# Side-chain substitutions in a minibinder against an aphid SUMO-like protein

Target, small ubiquitin-related modifier 2-like from Aphidini: MAGNKGDAPEHINLKVLSPDNNVINFKMRIHTPFKKLMNAYCGRTGMDKTTTRFRYDGERFNETDTPYSTRMKEGDTIEVYLEQTGGCFYFNDY

Starting binder, 90 residues: SQQQQQQDQLPLSYIIDDNGDVRPANKNPIVLALNQRSMFRLQLKNLLLKVKQVLKMKSPRLRRRKLRLIRRQLRRRMRRFRREMRAAAQ

The predicted pose of the binder on its target:
Amino acid sequence: MAGNKGDAPEHINLKVLSPDNNVINFKMRIHTPFKKLMNAYCGRTGMDKTTTRFRYDGERFNETDTPYSTRMKEGDTIEVYLEQTGGCFYFNDY
Amino acid sequence: SQQQQQQDQLPLSYIIDDNGDVRPANKNPIVLALNQRSMFRLQLKNLLLKVKQVLKMKSPRLRRRKLRLIRRQLRRRMRRFRREMRAAAQ
């Protein structure tokens, strides 16, 4: 059976690395907006989307970006950071 | 000697469809159960961090309000976790 080269789905596996070094893999279409990934990650982990920041190769990207528009490749890692909220509520642990 | 490393050997892996719906990538019942436990543990860790921050607040009124919200979130996560564990055990 010859394959139909035009029908292969365009999906990508992306790793999302949490601040505490947990890794969660997400498989998504290359044209799916990262808003979906960010919502999925926060919904699954319980992290607050308003204080959570996502970076690729050290740079932030927009919710409207896609794996395709950012030229991400199979197995690439997105890094999650917690934005310090309010300042005065997060105690100093020294 | 007790070097018991409770390691997350199995990857947490999910599929996001075009509607934004999320489902586990691996259908193996053992992997599903381990993924559900790992995710619940992470959610509890995140809630504990919120509690620690709330306990540092100086306003007793604000502390009580925030703790009530965290209790509600915990109850929702517990119900979801029980439901998911029952589904995995079918």
């Amino acid at each position: 059976m010859a394959g139909n080269k035009g029908d292969a789905p365009e999906h990508i596996n992306l790793k999302v690395l949490s601040p505490d070094n947990n890794v969660i893999n997400f498989k998504m279409r290359i044209h799916t907006p990262f808003k979906k990934l960010m919502n999925a990650y926060c919904g699954r982990t319980g992290m607050d989307k308003t204080t959570t920041r996502f970076r690729y190769d050290g740079e932030r990207f927009n919710e409207t970006d896609t794996p395709y528009s950012t030229r991400m490749k199979e197995g690439d890692t997105i890094e999650v950071y917690l934005e310090q909220t309010g300042g005065c509520f997060y105690f100093n642990d020294y | 000697s007790q070097q018991q490393q409770q390691q997350d050997q199995l990857p947490l892996s999910y599929i996001i469809d075009d509607n934004g719906d999320v489902r586990p990538a691996n259908k193996n019942p053992i992997v599903l159960a381990l993924n559900q436990r790992s995710m619940f543990r992470l959610q509890l860790k995140n809630l504990l961090l919120k509690v620690k921050q709330v306990l540092k607040m100086k306003s007793p009124r604000l502390r009580r309000r925030k703790l009530r919200l965290i209790r509600r979130q915990l109850r929702r996560r517990m119900r979801r976790f029980r439901r998911e564990m029952r589904a995995a055990a079918q």

The site lies between a target strand carrying I24 and F26 and a target helix carrying K36, L37, A40, R44 and T45. The binder's first strand pairs with the target strand through backbone hydrogen bonds, and its first helix rests near target R44 and T45.

All structures and binding effects here are model predictions, and experiments might show otherwise. Each candidate is built on and compared with the reference, the best design so far.

## D8E, L12A and Y14D

Together, D8E, L12A and Y14D sharply weaken predicted affinity. In the reference, binder L12 and Y14 pair with the target strand and cover its I24, with Y14 also reaching target F26 and R44. Binder D8 is a free loop residue. The candidate cannot be placed reliably, plausibly because alanine and aspartate remove so much hydrophobic surface.

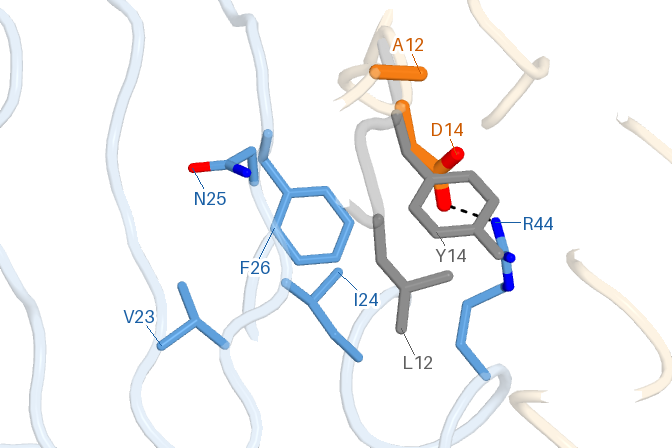
Y14D and L12A near target I24, N25, F26 and R44, with old side chains gray, new ones orange and target residues blue. These views use one predicted model apiece and draw its polar contacts as dashes; a bond that most other predictions lack is treated as absent in the text.

## I15M and M39G

If you make I15M and M39G, predicted binding falls steeply. Methionine at strand position 15 meets target K27 more fully than isoleucine does. In the first helix, however, glycine all but loses the contact M39 makes with target R44 and T45. The missing side chain is the likelier cause, and glycine also tends to destabilize helices.

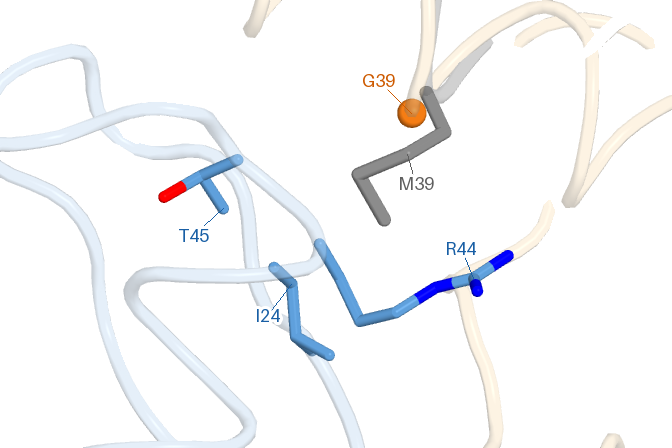
M39G near target I24, R44 and T45.

## L12E and I16T

The L12E, I16T form is predicted to perform far worse than the reference. Binder L12 covers target I24, while I16 sits among target F26, K36, L37 and A40. Both substitutions bring polar groups to largely hydrophobic contacts, which may explain why no dependable binding arrangement emerges.

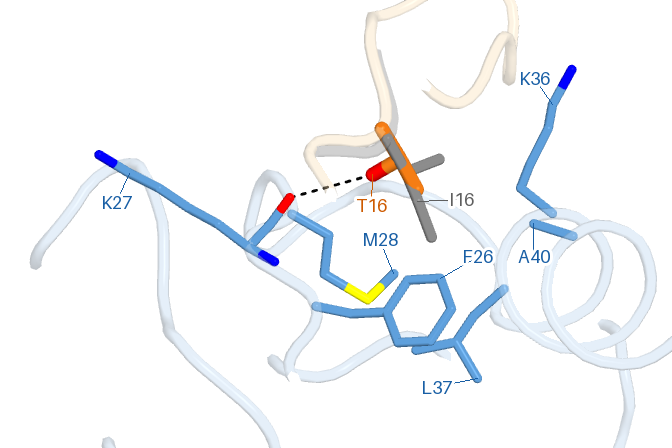
I16T near target F26, K36, L37 and A40.

## G20A and L62F

All told, the G20A, L62F variant binds more weakly in the model. Binder G20, in the second strand, grazes target K36, but alanine does not. Phenylalanine in the second helix adds only a faint touch on target F91. Meanwhile, binder I16 trades target A40 for M28, and binder D18 gains a backbone-mediated hydrogen bond to target K36. Alanine may be distorting the neighboring strand.

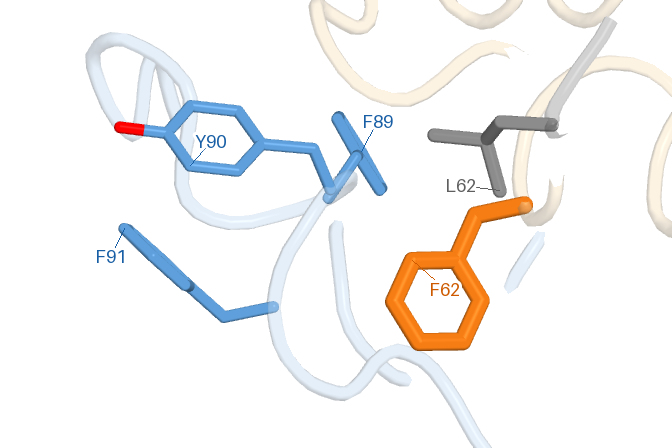
L62F near target F89, Y90 and F91.

## I16V and N19W

With I16V and N19W, the binder is predicted to bind about as tightly. Valine keeps the strand pairing and the contacts with target F26 and K36, though it falls short of L37 and A40. Tryptophan at loop position 19 only skims target K36, as asparagine does. A smaller β-branched hydrophobe seems tolerable at 16.

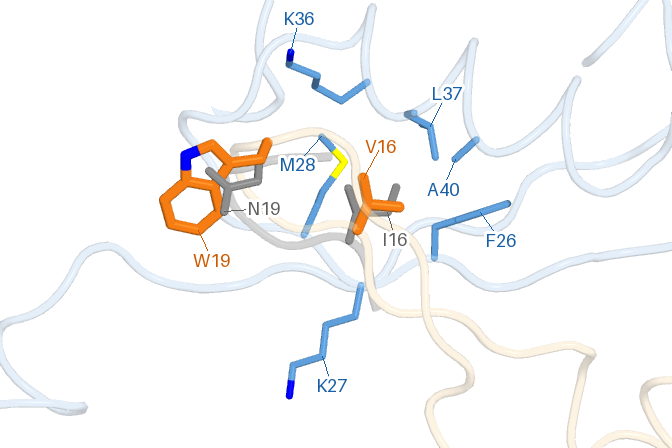
I16V and N19W near target F26, K36, L37 and A40.

## V22A, M39Y and K50E

For V22A, M39Y and K50E, predicted binding worsens greatly. In the reference, binder V22 lies against target A40 and R44, M39 against target R44 and T45, and K50 just reaches target G46. The model finds no trustworthy placement for the candidate. Shrinking one side chain and enlarging another may spoil the fit around the target helix.

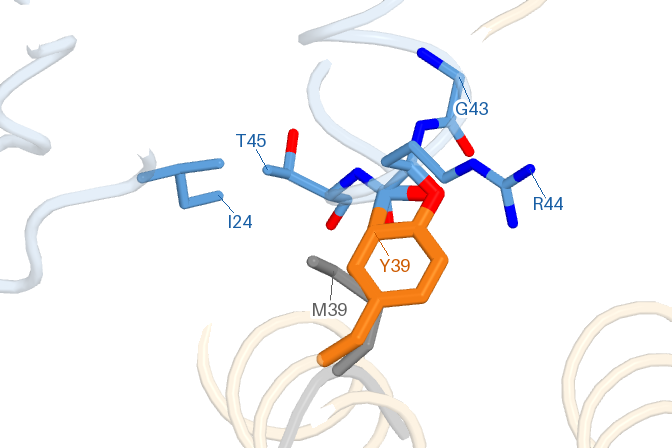
M39Y near target I24, R44 and T45.

## L42I and K58R

The pair L42I and K58R improves predicted affinity. In the first helix, isoleucine keeps leucine's contact with target T45 and adds target N22. Loop position 58 stays clear of the target with either residue. A closer fit at 42 is the natural inference, although neither substitution is tested alone. Both are carried into the new reference.

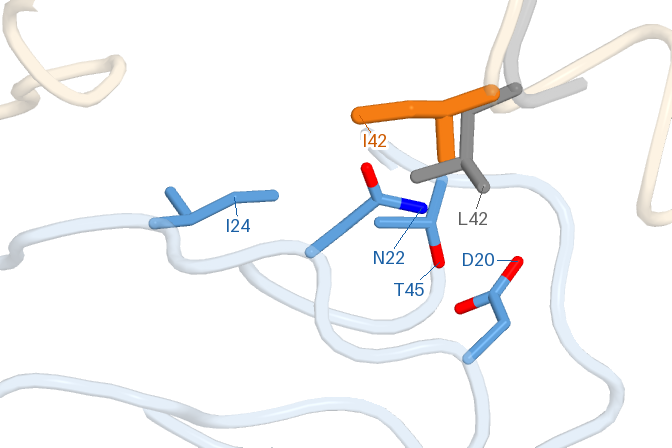
L42I near target D20, N22, I24 and T45.

## M39Q and I42S

Make M39Q and I42S, and computed binding drops a long way. Glutamine keeps target R44 but loses T45. Serine only brushes target D20, N22 and T45, where isoleucine sits firmly against the last two, and the binder changes position. Its first helix probably needs nonpolar bulk on this face.

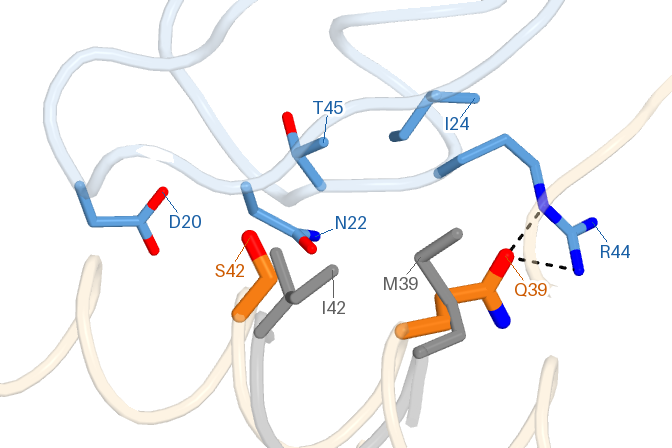
M39Q and I42S near target N22, I24, R44 and T45.

## P11E and R61L

Against the target, the P11E, R61L form is predicted to be on a par with the reference. Neither loop position 11 nor second-helix position 61 holds a lasting contact before or after, which may be why their changes in charge matter little.

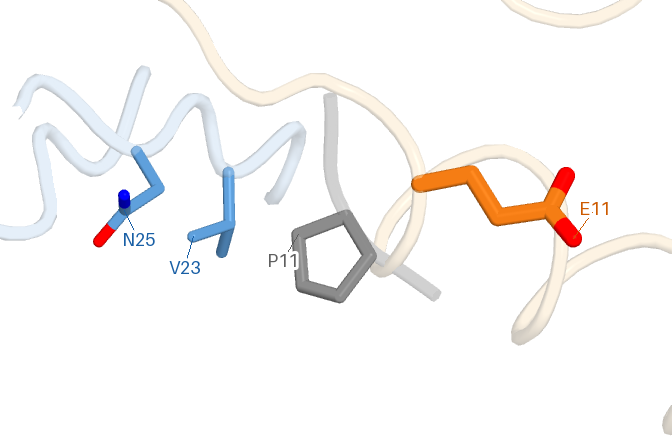
P11E near target V23 and N25.

## K45E and K66M

Overall, the K45E, K66M variant binds much the same in the model. Binder K45 forms a salt bridge with target D20. Glutamate puts a like charge there instead, but hydrogen-bonds to target N22. Methionine in the second helix gains contact with target F91, and the binder resettles. Gains and losses may cancel, or the salt bridge may contribute little.

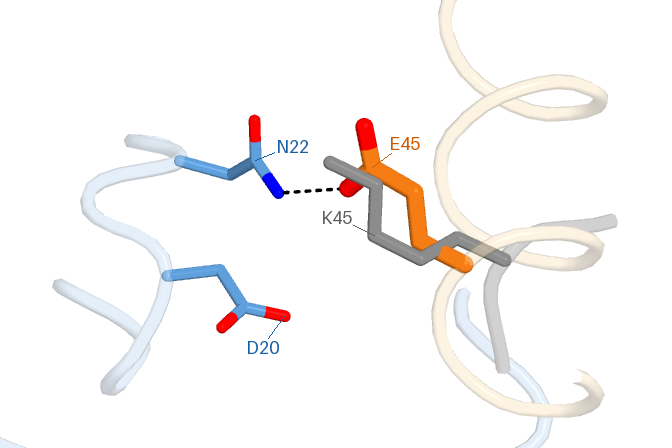
K45E near target D20 and N22.

## L12Y and G20A

With L12Y and G20A, predicted binding is far looser. Tyrosine retains leucine's contacts with target I24 and N25. Alanine again loses the light touch on target K36, while binder I16 gains target M28 and D18 bonds to target K36. Binder S13 loses its hydrogen bond to target N25, and M39 leaves target T45. The recurring rearrangement casts suspicion on G20A, without clearing tyrosine.

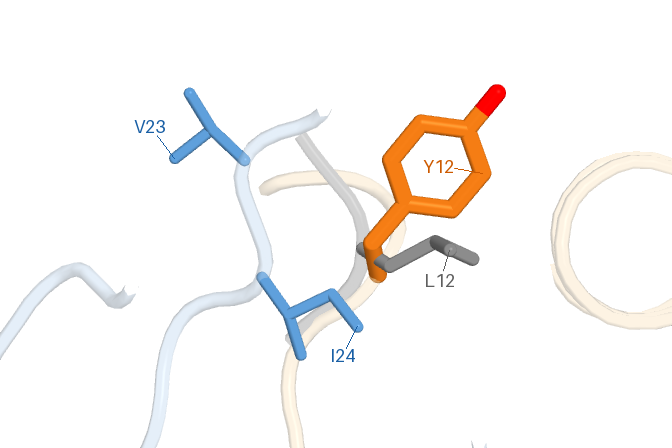
L12Y near target V23 and I24.

## I15V, I16Y and N46D

In the case of I15V, I16Y and N46D, modelled binding deteriorates severely. Binder I15 has little contact, but I16 fills the groove beside target F26, and N46 hydrogen-bonds to the backbone of target T45. No reliable complex is found. Tyrosine may be too large for the groove, and aspartate cannot donate a side-chain hydrogen bond as asparagine can.

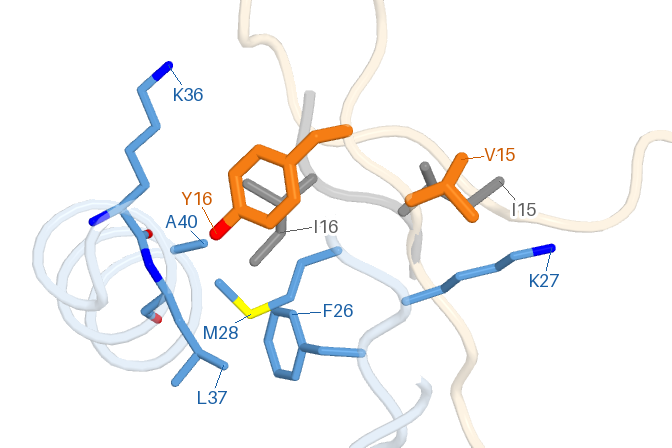
I16Y and I15V near target F26, K27, L37 and A40.

## L12M and I42N

Combining L12M and I42N greatly weakens predicted affinity. Methionine preserves leucine's contacts with target I24 and N25. Asparagine loses target N22 and only grazes D20 and T45, and the binder moves. As with serine, a polar residue at 42 seems a poor replacement for isoleucine.

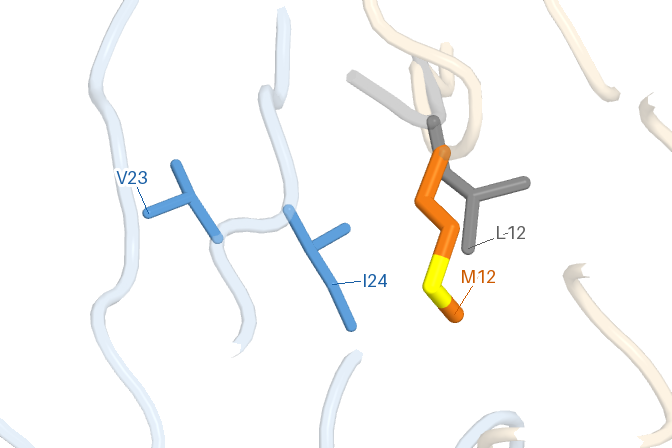
L12M near target V23 and I24.

## Y14E and M57D

If you make Y14E and M57D, predicted binding goes down. Glutamate keeps the strand pairing and target F26, and forms a salt bridge with target R44, but uncovers I24. Aspartate at loop position 57 loses target F91, which binder K50 picks up as the binder shifts. Binder V22 also loses its backbone hydrogen bond to target R44. The new salt bridge apparently cannot offset these losses.

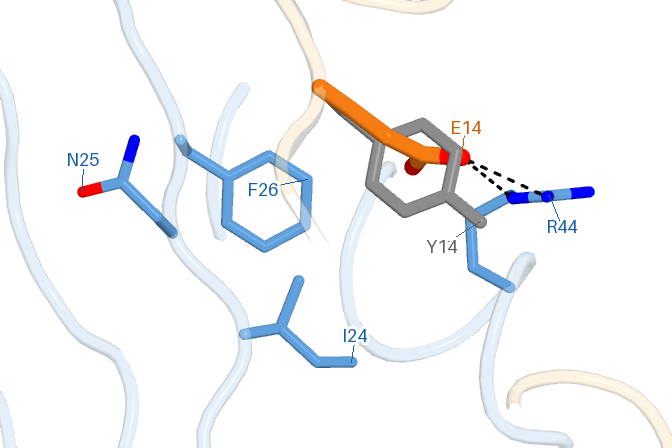
Y14E near target I24, N25, F26 and R44.

## V22F and M57Y

The V22F, M57Y form is predicted to perform worse than the reference. Phenylalanine keeps target A40 and lies against R44, but valine's backbone hydrogen bond to that arginine disappears, as does binder Y14's contact with it. Tyrosine at 57 extends from target F91 to C88 and F89. The ring at 22 may disturb R44 more than the added contacts can repay.

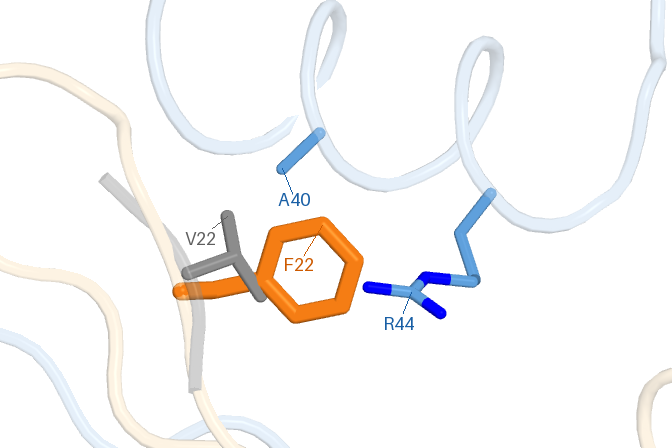
V22F near target A40 and R44.

## R23E and L62Q

On balance, the R23E, L62Q variant binds about equally in the model. Binder R23, in the second strand, only skims target R44, and glutamate makes no lasting contact. Position 62 stays unengaged. Binder V22 loses its backbone hydrogen bond to target R44 here too, so that bond alone seems dispensable.

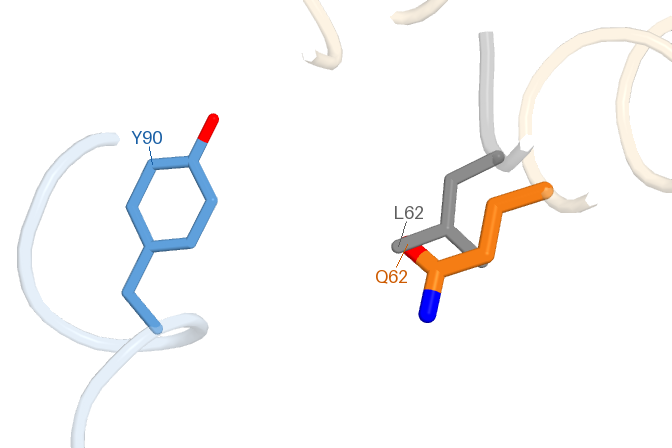
L62Q near target Y90.

## L12P and R77H

With L12P and R77H, the binder is predicted to bind more tightly. Proline keeps the contact with target I24 and the backbone hydrogen bond to N25. Histidine in the second helix, like arginine, only brushes the region around target R44. Binder I42 trades target T45 for I24. Proline may stiffen the entry to the strand, or removing a positive charge near R44 may help. Both substitutions join the reference.

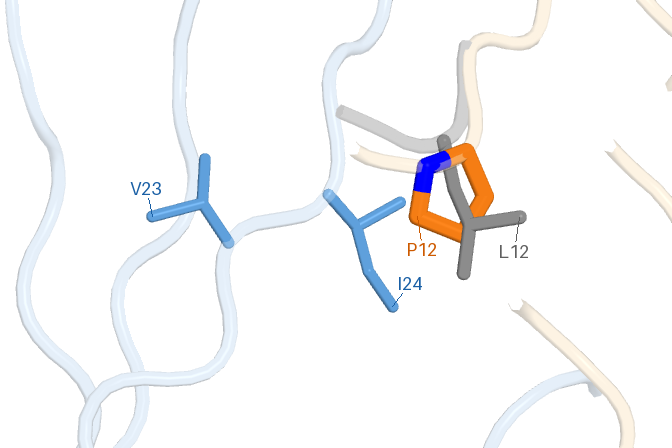
L12P near target V23 and I24.

## P11Q, Q36A and V54A

For P11Q, Q36A and V54A, predicted binding improves. Glutamine keeps the contact that P11 now makes with target V23 and adds a hydrogen bond to target N25. In the first helix, Q36A gives up a hydrogen bond to target R44, while position 54 remains out of contact. Binder D18 bonds to target T32 and I42 regains target T45, though N46 leaves target M47. Extra bonding along the strand may contribute, but no substitution is isolated. All three are carried forward.

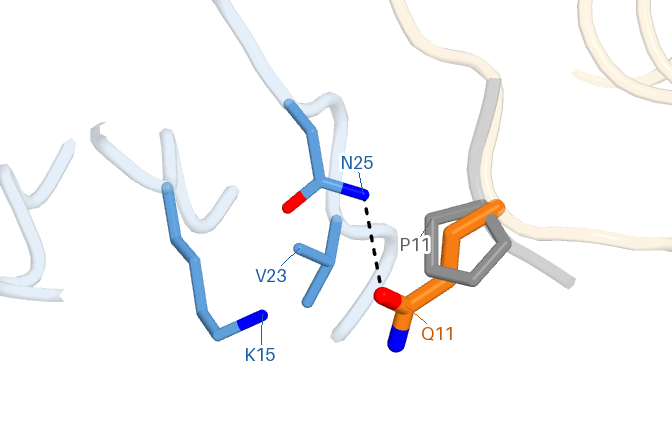
P11Q near target K15, V23 and N25.

## I16L, I42R and M57L

Together, I16L, I42R and M57L weaken predicted affinity markedly. Leucine at 16 gains target M28 but loses F26 and A40. Arginine keeps target N22 and I24 but loses T45, and position 57 makes no contact either way. Binder Y14, Q43 and N46 gain contacts around the end of the target helix, while I15 and V22 lose theirs with the target. Shape may matter as much as hydrophobicity at 16, though the charge at 42 could also be responsible.

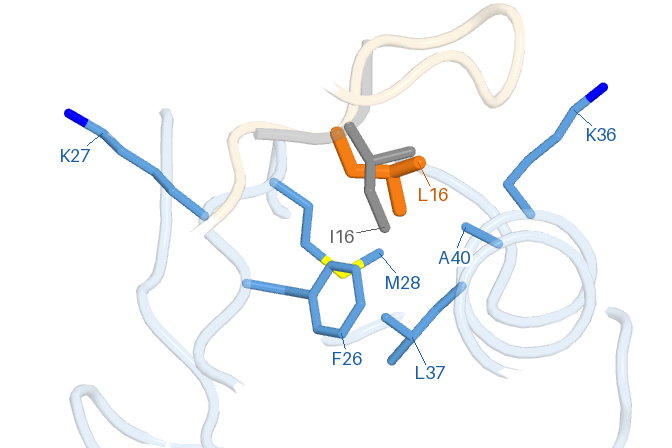
I16L near target F26, M28, L37 and A40.

## What this target wants from a binder

The best design carries P11Q, L12P, Q36A, L42I, V54A, K58R and R77H. Its interface is modelled with confidence, and its predicted binding is far better than the starting binder's.

Final binder: SQQQQQQDQLQPSYIIDDNGDVRPANKNPIVLALNARSMFRIQLKNLLLKVKQALKMRSPRLRRRKLRLIRRQLRRHMRRFRREMRAAAQ

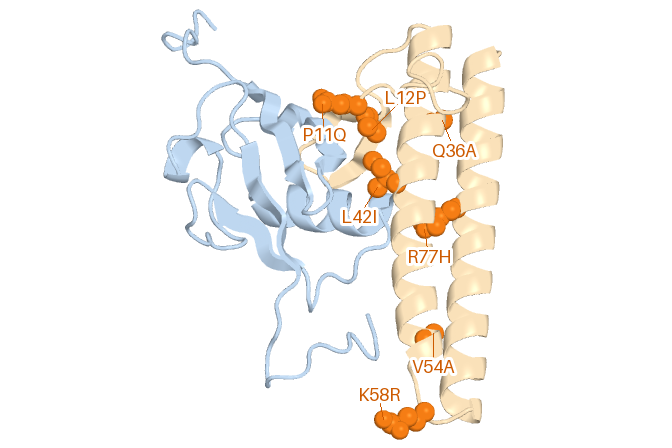
The final complex, with the target pale blue, the binder pale orange and side chains that differ from the start as orange spheres.

The predictions favor a binder strand paired with target N25 and K27, with nonpolar side chains filling the groove beside it. That means proline or leucine at binder position 12 over target I24, tyrosine at 14 across target I24, F26 and R44, and β-branched isoleucine or valine at 16. Glycine at 20 and compact valine at 22 appear to support this fit. From the first helix, binder M39 and I42 cover target I24 and T45.

Polar contacts line the rim. Binder Q11 and S13 bond to target N25, while binder Q43 and N46 bond to the backbone of the target helix. Binder D18, K45 and E84 pair with target R29, D20 and R44 respectively, although the K45 bridge seems replaceable.

The predictions disfavor acidic residues at binder positions 12 and 14, threonine, leucine or tyrosine at 16, alanine at 20, alanine or phenylalanine at 22, glycine, glutamine or tyrosine at 39, and polar or charged residues at 42. Because every candidate combines substitutions, these preferences remain inferences.